Fitting a nanobody to the aromatic face of a glutaredoxin

Exposed aromatic rings offer a binder something to bury, but when charged side chains surround them, it must cover the rings without stranding the charges away from water. That was the problem at this site on a glutaredoxin from Actinomycetes.

The target sequence: MSPIFRRTDRRTEKKAPQDRLVTLIGKPGCHLCDDARAVIERVCGELGATWEEKDITQDEELYRKYWEQIPVVLVDGAQHDFWRVAEDRLRRALTD

The starting nanobody: EVQLVESGGGLVQAGGSLRLSCVASGIDSDRFLWAWYRQPPGNERDWVATILERFPIYADSVKGRFTVSRDNAKNTLYLQMNSLEPEDTATYYCWDHEYDIWGQGTLVTVSS

Co-folded model of the target and the binder:
Amino acid sequence: MSPIFRRTDRRTEKKAPQDRLVTLIGKPGCHLCDDARAVIERVCGELGATWEEKDITQDEELYRKYWEQIPVVLVDGAQHDFWRVAEDRLRRALTD
Amino acid sequence: EVQLVESGGGLVQAGGSLRLSCVASGIDSDRFLWAWYRQPPGNERDWVATILERFPIYADSVKGRFTVSRDNAKNTLYLQMNSLEPEDTATYYCWDHEYDIWGQGTLVTVSS
């Protein structure tokens, strides 16, 4: 339980949505990746967050690391979700 | 309607070789990402090898001994297994990422 500070000190780990980055890791021809992209576009558009997409067919390191789980969603570089991307879970991750 | 069928398993002495096949049927989309897994007796299913288009990757335990390949004209995924060890004894399964389906498995037994 965090203590209450008398001054305006706050935890600096929490970012506003517009300062967050969502990364979609997937490949062409992947229907789950297309579904994930649609969710990410909508949520990031609503919240002002930035997103990017990476293709495992273009990057051997991503292929070796993520092939089994694609699509993979990272938030600020940390794995948030994989396979199916739930809109409510992503929105919470970006606003908490 | 979408099916994967493995074959080629059997009993082999240590040091021997086997070639497994996985034939896919009822699949219309590109099968970019196929994989082999194995389940040793009494254990969880472990990853063996994956091929993305023509680019294979392998578990450390089989690297240099096993070769995964595909023949798109025959809708078939292969696993060439050389220098077999008793620890390779398992039921081998193929898995298709796009449809998230498994075959029935083919048993490989490597005797010492």

Residues are numbered sequentially along each chain, not by an antibody scheme. Structures and outcomes alike were computed, and none was measured.

In the starting design, the target's Trp67 was surrounded by the binder's Leu33, Ala35, Tyr37, Trp47, Thr50, Ile57 and Trp95. The binder's CDR2 loop lay along target Tyr63, while CDR3 reached target His31, Ile70 and Trp83. This design was the first running best, and each round edited the running best of the moment.

With p.Phe55Val and p.Ile57Tyr in CDR2, the first round's binder was predicted to be a far weaker hit than the running best. Binder Phe55 had leaned on target Tyr63 and made a backbone hydrogen bond with it, while binder Ile57 touched target Tyr63, Arg64 and Trp67. The variant had no reliable placement, and either the lost ring or the added one could have been responsible.

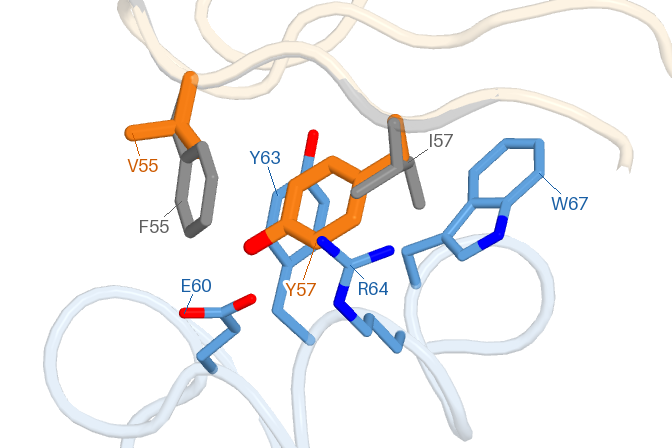
Edits p.Phe55Val and p.Ile57Tyr overlaid on the earlier pose near target Tyr63, Arg64 and Trp67, with old side chains gray, new ones orange and target residues blue. Dashes in these pictures mark polar contacts in a single prediction; the text follows the consensus of the predictions, so the two can differ.

The variant with p.Ala35Phe in CDR1 and p.Ile57Gln was thought to be much less able to bind. Both original residues had touched target Trp67, and no dependable complex emerged. A ring may not fit where a methyl group sat, and glutamine brings polarity to a greasy contact.

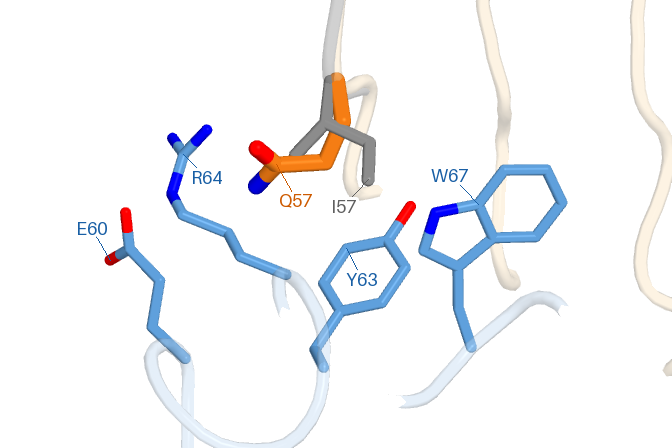
Edit p.Ile57Gln overlaid on the earlier pose beside target Tyr63, Arg64 and Trp67.

Checked in silico, p.Leu52Ser with p.Ile57Met looked like a large downgrade. Binder Leu52, in CDR2, had nestled among target Lys27, Ile56, Thr57 and Tyr63, with a backbone hydrogen bond to the last. Serine would fill little of that space, though methionine may also have contributed to the uncertain pose.

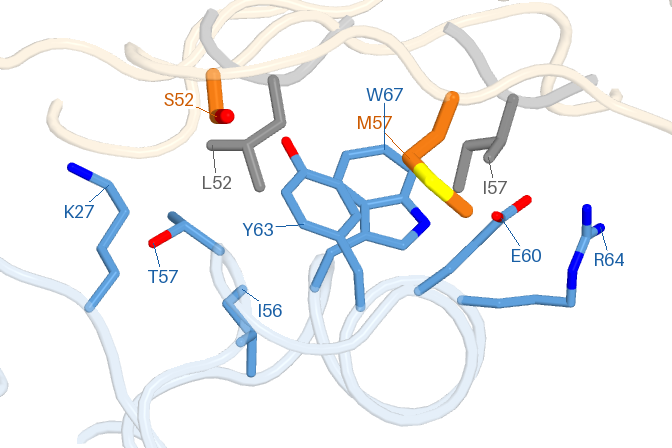
Edits p.Leu52Ser and p.Ile57Met near target Lys27, Ile56, Tyr63 and Trp67.

The short version for p.Phe32Trp and p.Thr50Asp: likely much worse binding. Binder Phe32, in CDR1, had no consistent target contact, but CDR2's Thr50 rested against target Trp67. Burying a carboxylate there could be costly, although the pair gave no trustworthy structure to check.

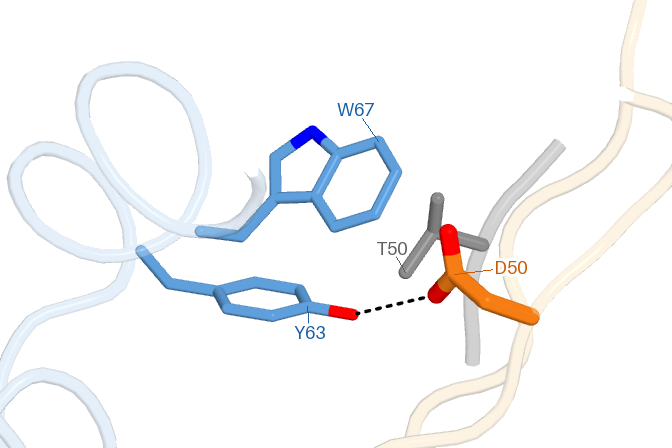
Edit p.Thr50Asp beside target Tyr63 and Trp67.

As a result of p.Phe55Leu alone, much predicted affinity was lost. The variant could not be placed with confidence. Leucine is still hydrophobic, so the flat ring may have offered target Tyr63 a better partner.

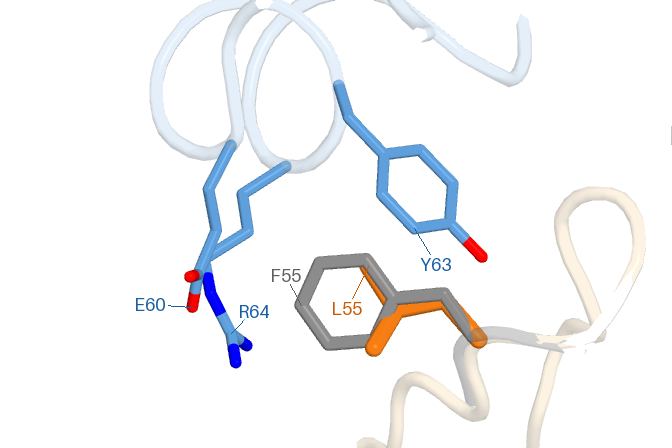
Edit p.Phe55Leu overlaid on the earlier pose near target Glu60, Tyr63 and Arg64.

The next round logged p.Leu52Gln, and modelled affinity worsened sharply. No clear pose remained. Glutamine is close to leucine in size, which suggests that the space beside target Ile56 and Tyr63 suited a branched hydrocarbon better than an amide.

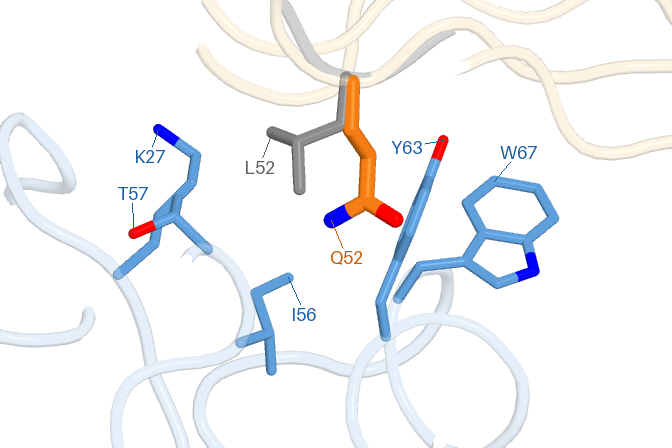
Edit p.Leu52Gln overlaid on the earlier pose among target Lys27, Ile56, Thr57 and Tyr63.

The binder with p.Ile51Tyr in CDR2 and p.Glu98Phe in CDR3 was a far weaker predicted hit. Binder Ile51 had only grazed target Tyr63, whereas binder Glu98 hydrogen-bonded to target His31. Phenylalanine's side chain cannot make that bond, but with the pose unresolved, neither edit could be singled out.

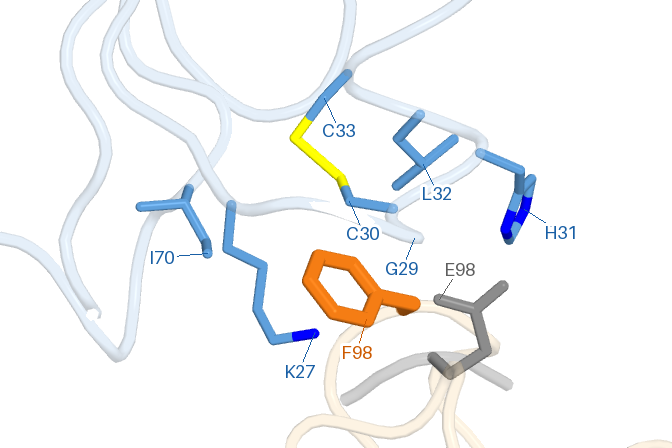
Edit p.Glu98Phe near target Cys30, His31 and Ile70.

The p.Leu52Phe and p.Ile57Leu variant was expected to be much less able to bind. Both positions stayed hydrophobic, yet their contacts around target Tyr63 gave way to an uncertain placement. The ring at binder position 52 may have been too bulky.

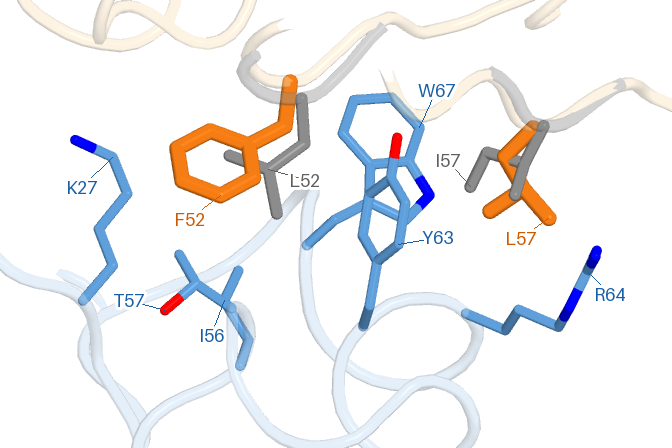
Edits p.Leu52Phe and p.Ile57Leu overlaid on the earlier pose near target Ile56, Tyr63 and Trp67.

In silico, p.Ile57Tyr with p.Asp100Gly looked like a major downgrade. Binder Asp100, in CDR3, had lain against target Trp83, and the variant found no convincing pose. Glycine removes that side chain and may loosen the loop, while tyrosine may crowd target Tyr63 and Trp67.

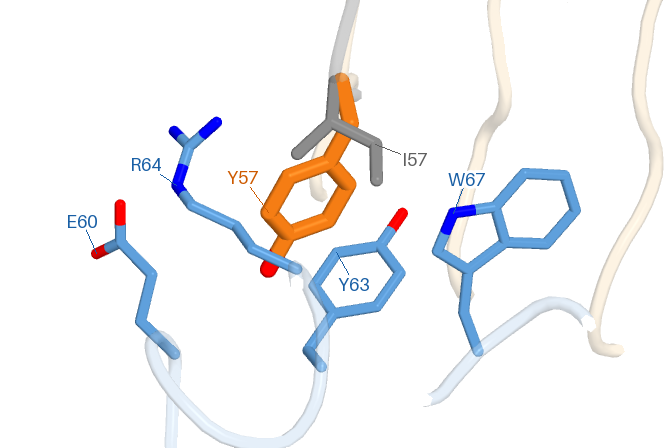
Edit p.Ile57Tyr overlaid on the earlier pose beside target Tyr63, Arg64 and Trp67.

For p.Leu52Phe with p.Asp100Val, the short version was likely far worse binding. The old contacts around target Tyr63 and Trp83 had no reliable counterpart. Phenylalanine at binder position 52 had now fared poorly with different companions, hinting at a size limit without proving one.

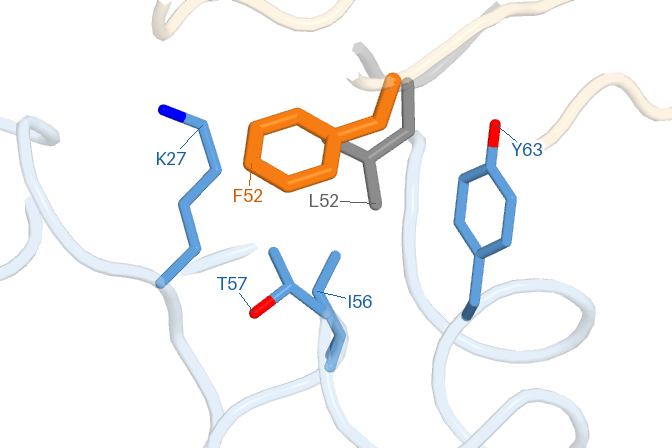
Edit p.Leu52Phe among target Lys27, Ile56, Thr57 and Tyr63.

With p.Arg31Asp and p.Phe32Tyr in CDR1, predicted affinity was gained, and the pair was carried into a new running best. Neither old residue had held a consistent contact. Binder Asp31 now brushed target Lys27, Pro28 and Gly29, while binder Tyr32 had no firm partner. Swapping a positive charge for a negative one near a lysine plausibly helped, though the edits were not separated.

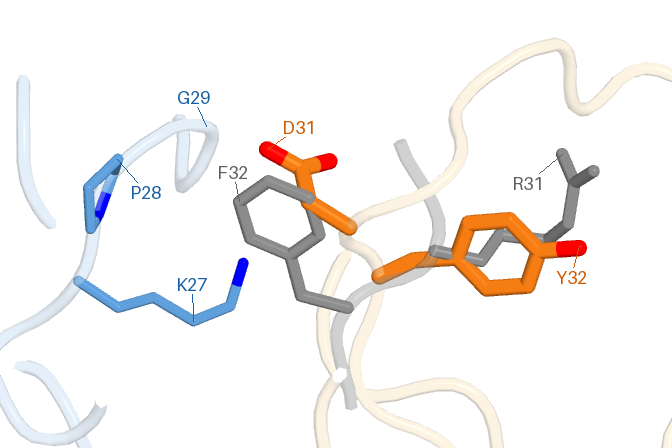
Edits p.Arg31Asp and p.Phe32Tyr near target Lys27, Pro28 and Gly29, with the old binder overlaid on the new pose.

The following round logged p.Leu33Ile in CDR1 with p.Ile57Leu, and computed affinity improved. Both joined the running best. Binder Leu33 had by then touched only target Trp67, whereas isoleucine also reached target Lys27 and Ile70. Binder Leu57 kept its predecessor's partners. Elsewhere, binder Glu98 gained contact with target Cys30, and binder Phe55 lost one with target Glu60. Moving the branch points may have refined the fit, but the credit belonged to the pair.

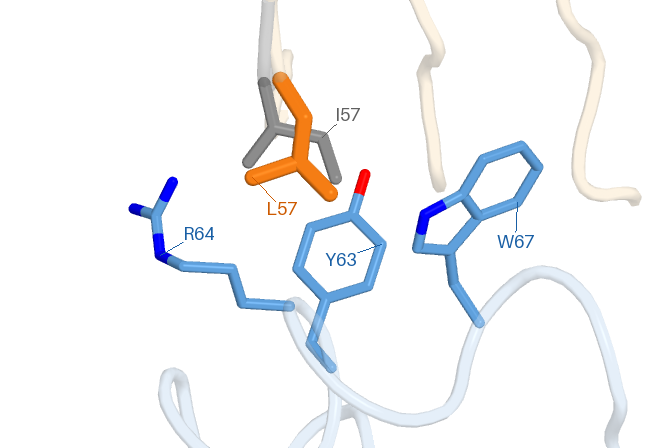
Edit p.Ile57Leu beside target Tyr63, Arg64 and Trp67.

The binder with p.Ile33Tyr was modelled as a far weaker hit than the running best. Tyrosine kept the contacts with target Lys27, Trp67 and Ile70 and even added a hydrogen bond to the Trp67 backbone. The contacts did not explain the drop, although accommodating the larger ring might have carried a cost.

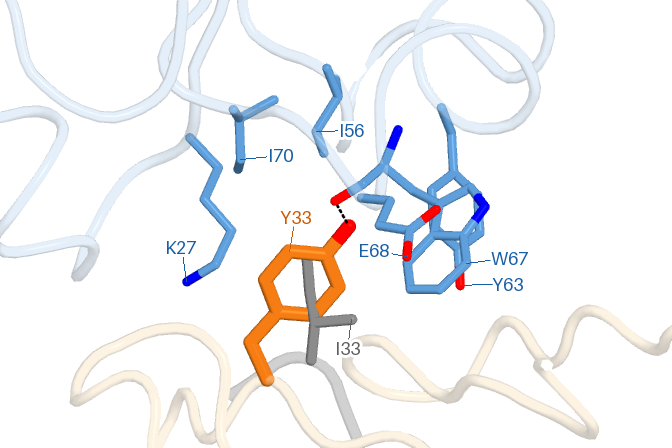
Edit p.Ile33Tyr among target Lys27, Trp67 and Ile70.

The p.Leu57Pro variant was thought to be far less able to bind. Leucine had spanned target Tyr63, Arg64 and Trp67, and its replacement left the complex unresolved. Proline has a shorter reach and constrains the backbone, either of which could have disturbed CDR2.

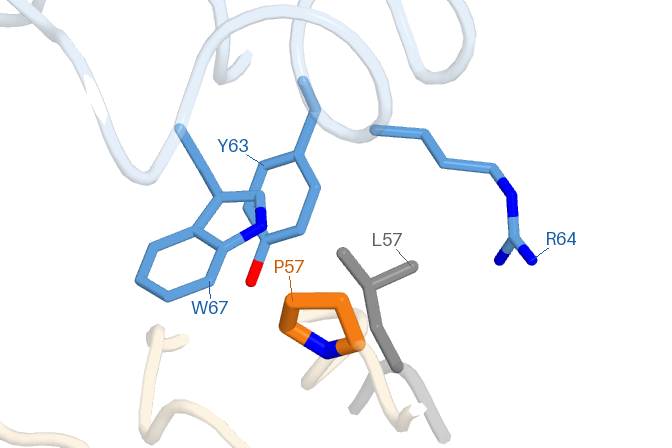
Edit p.Leu57Pro beside target Tyr63, Arg64 and Trp67.

Checked computationally, p.Phe55Leu with p.Glu98Gly looked like a downgrade. Binder Leu55 this time preserved the contact and backbone hydrogen bond with target Tyr63, so the ring was not essential to the pose in this background. Binder Glu98 had touched target Cys30 and hydrogen-bonded to both the side chain and backbone of His31, but glycine merely skimmed target His31 and Leu32. Binder His97 gained contact with target Glu68. The missing bonds were a plausible cost, alongside the missing ring.

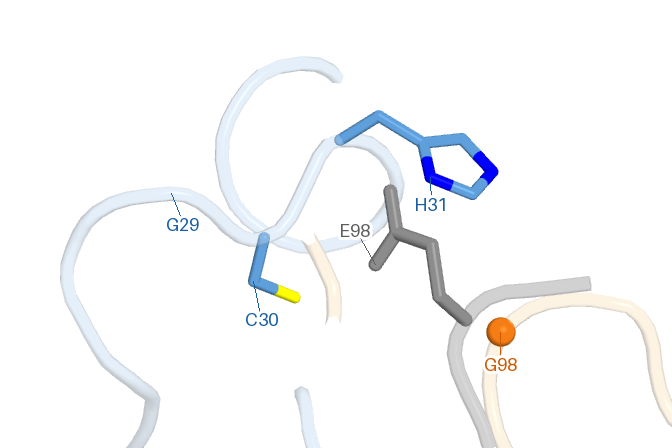
Edit p.Glu98Gly near target Gly29, Cys30 and His31.

The short version for p.Leu57Met and p.Glu98Met: likely much worse binding. No credible pose emerged. Methionine lacks both the branched shape that had lain against target Tyr63 and Trp67 and the carboxylate that had held target His31, so either change could have mattered.

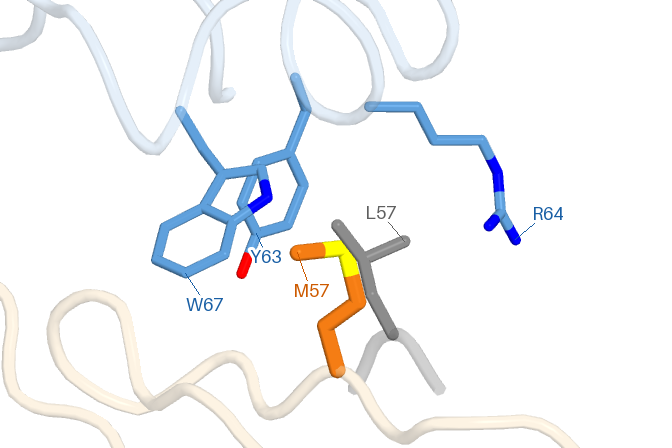
Edit p.Leu57Met beside target Tyr63, Arg64 and Trp67.

As a result of p.Tyr32His, predicted affinity was gained, and the edit was kept. Binder Tyr32 had by then been lightly touching target Gly29, while histidine just reached target Lys27. Such faint contacts did not explain the gain.

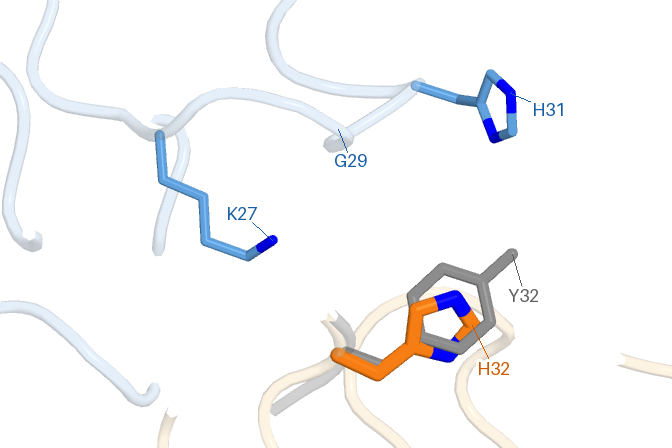
Edit p.Tyr32His near target Lys27, Gly29 and His31.

That variant was the overall best, with a confidently modelled interface and far better predicted binding than the start. It carried p.Arg31Asp, p.Phe32His, p.Leu33Ile and p.Ile57Leu, and its Asp31 made a backbone hydrogen bond with target Lys27.

The final sequence: EVQLVESGGGLVQAGGSLRLSCVASGIDSDDHIWAWYRQPPGNERDWVATILERFPLYADSVKGRFTVSRDNAKNTLYLQMNSLEPEDTATYYCWDHEYDIWGQGTLVTVSS

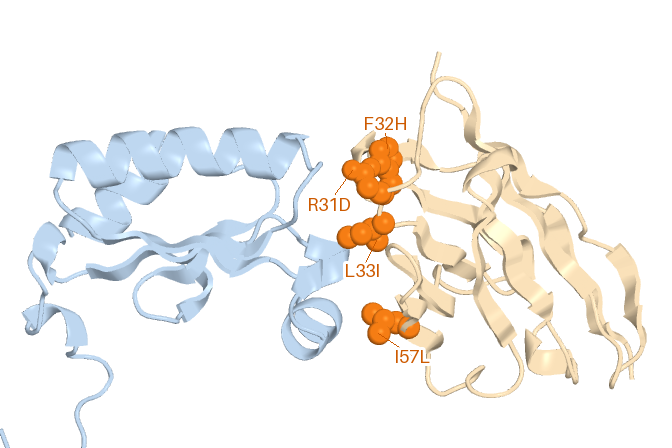
The whole final complex, with the target pale blue, the binder pale orange and side chains that differ from the start as orange spheres.

The predictions favor covering target Trp67 and Tyr63 with closely fitted, largely hydrophobic side chains. On the binder, that means isoleucine at 33, leucine at 52 and 57, and phenylalanine at 55, supported by small Ala35 and Thr50 and by Trp47 and Trp95. Around that core, they favor Glu98 hydrogen-bonding to target His31, and Asp31 with His32 near target Lys27. The best design also kept binder Tyr37 bonded to target Glu68, His97 bonded to the target Ile70 backbone, and Asp100 against target Trp83, though none was tested alone.

The clearest things to avoid, judged from single edits, are tyrosine at binder position 33, glutamine at 52, leucine at 55 and proline at 57. Paired edits also caution against rings at 35, 52 or 57, a charge at 50, and removing the carboxylate at 98 or 100.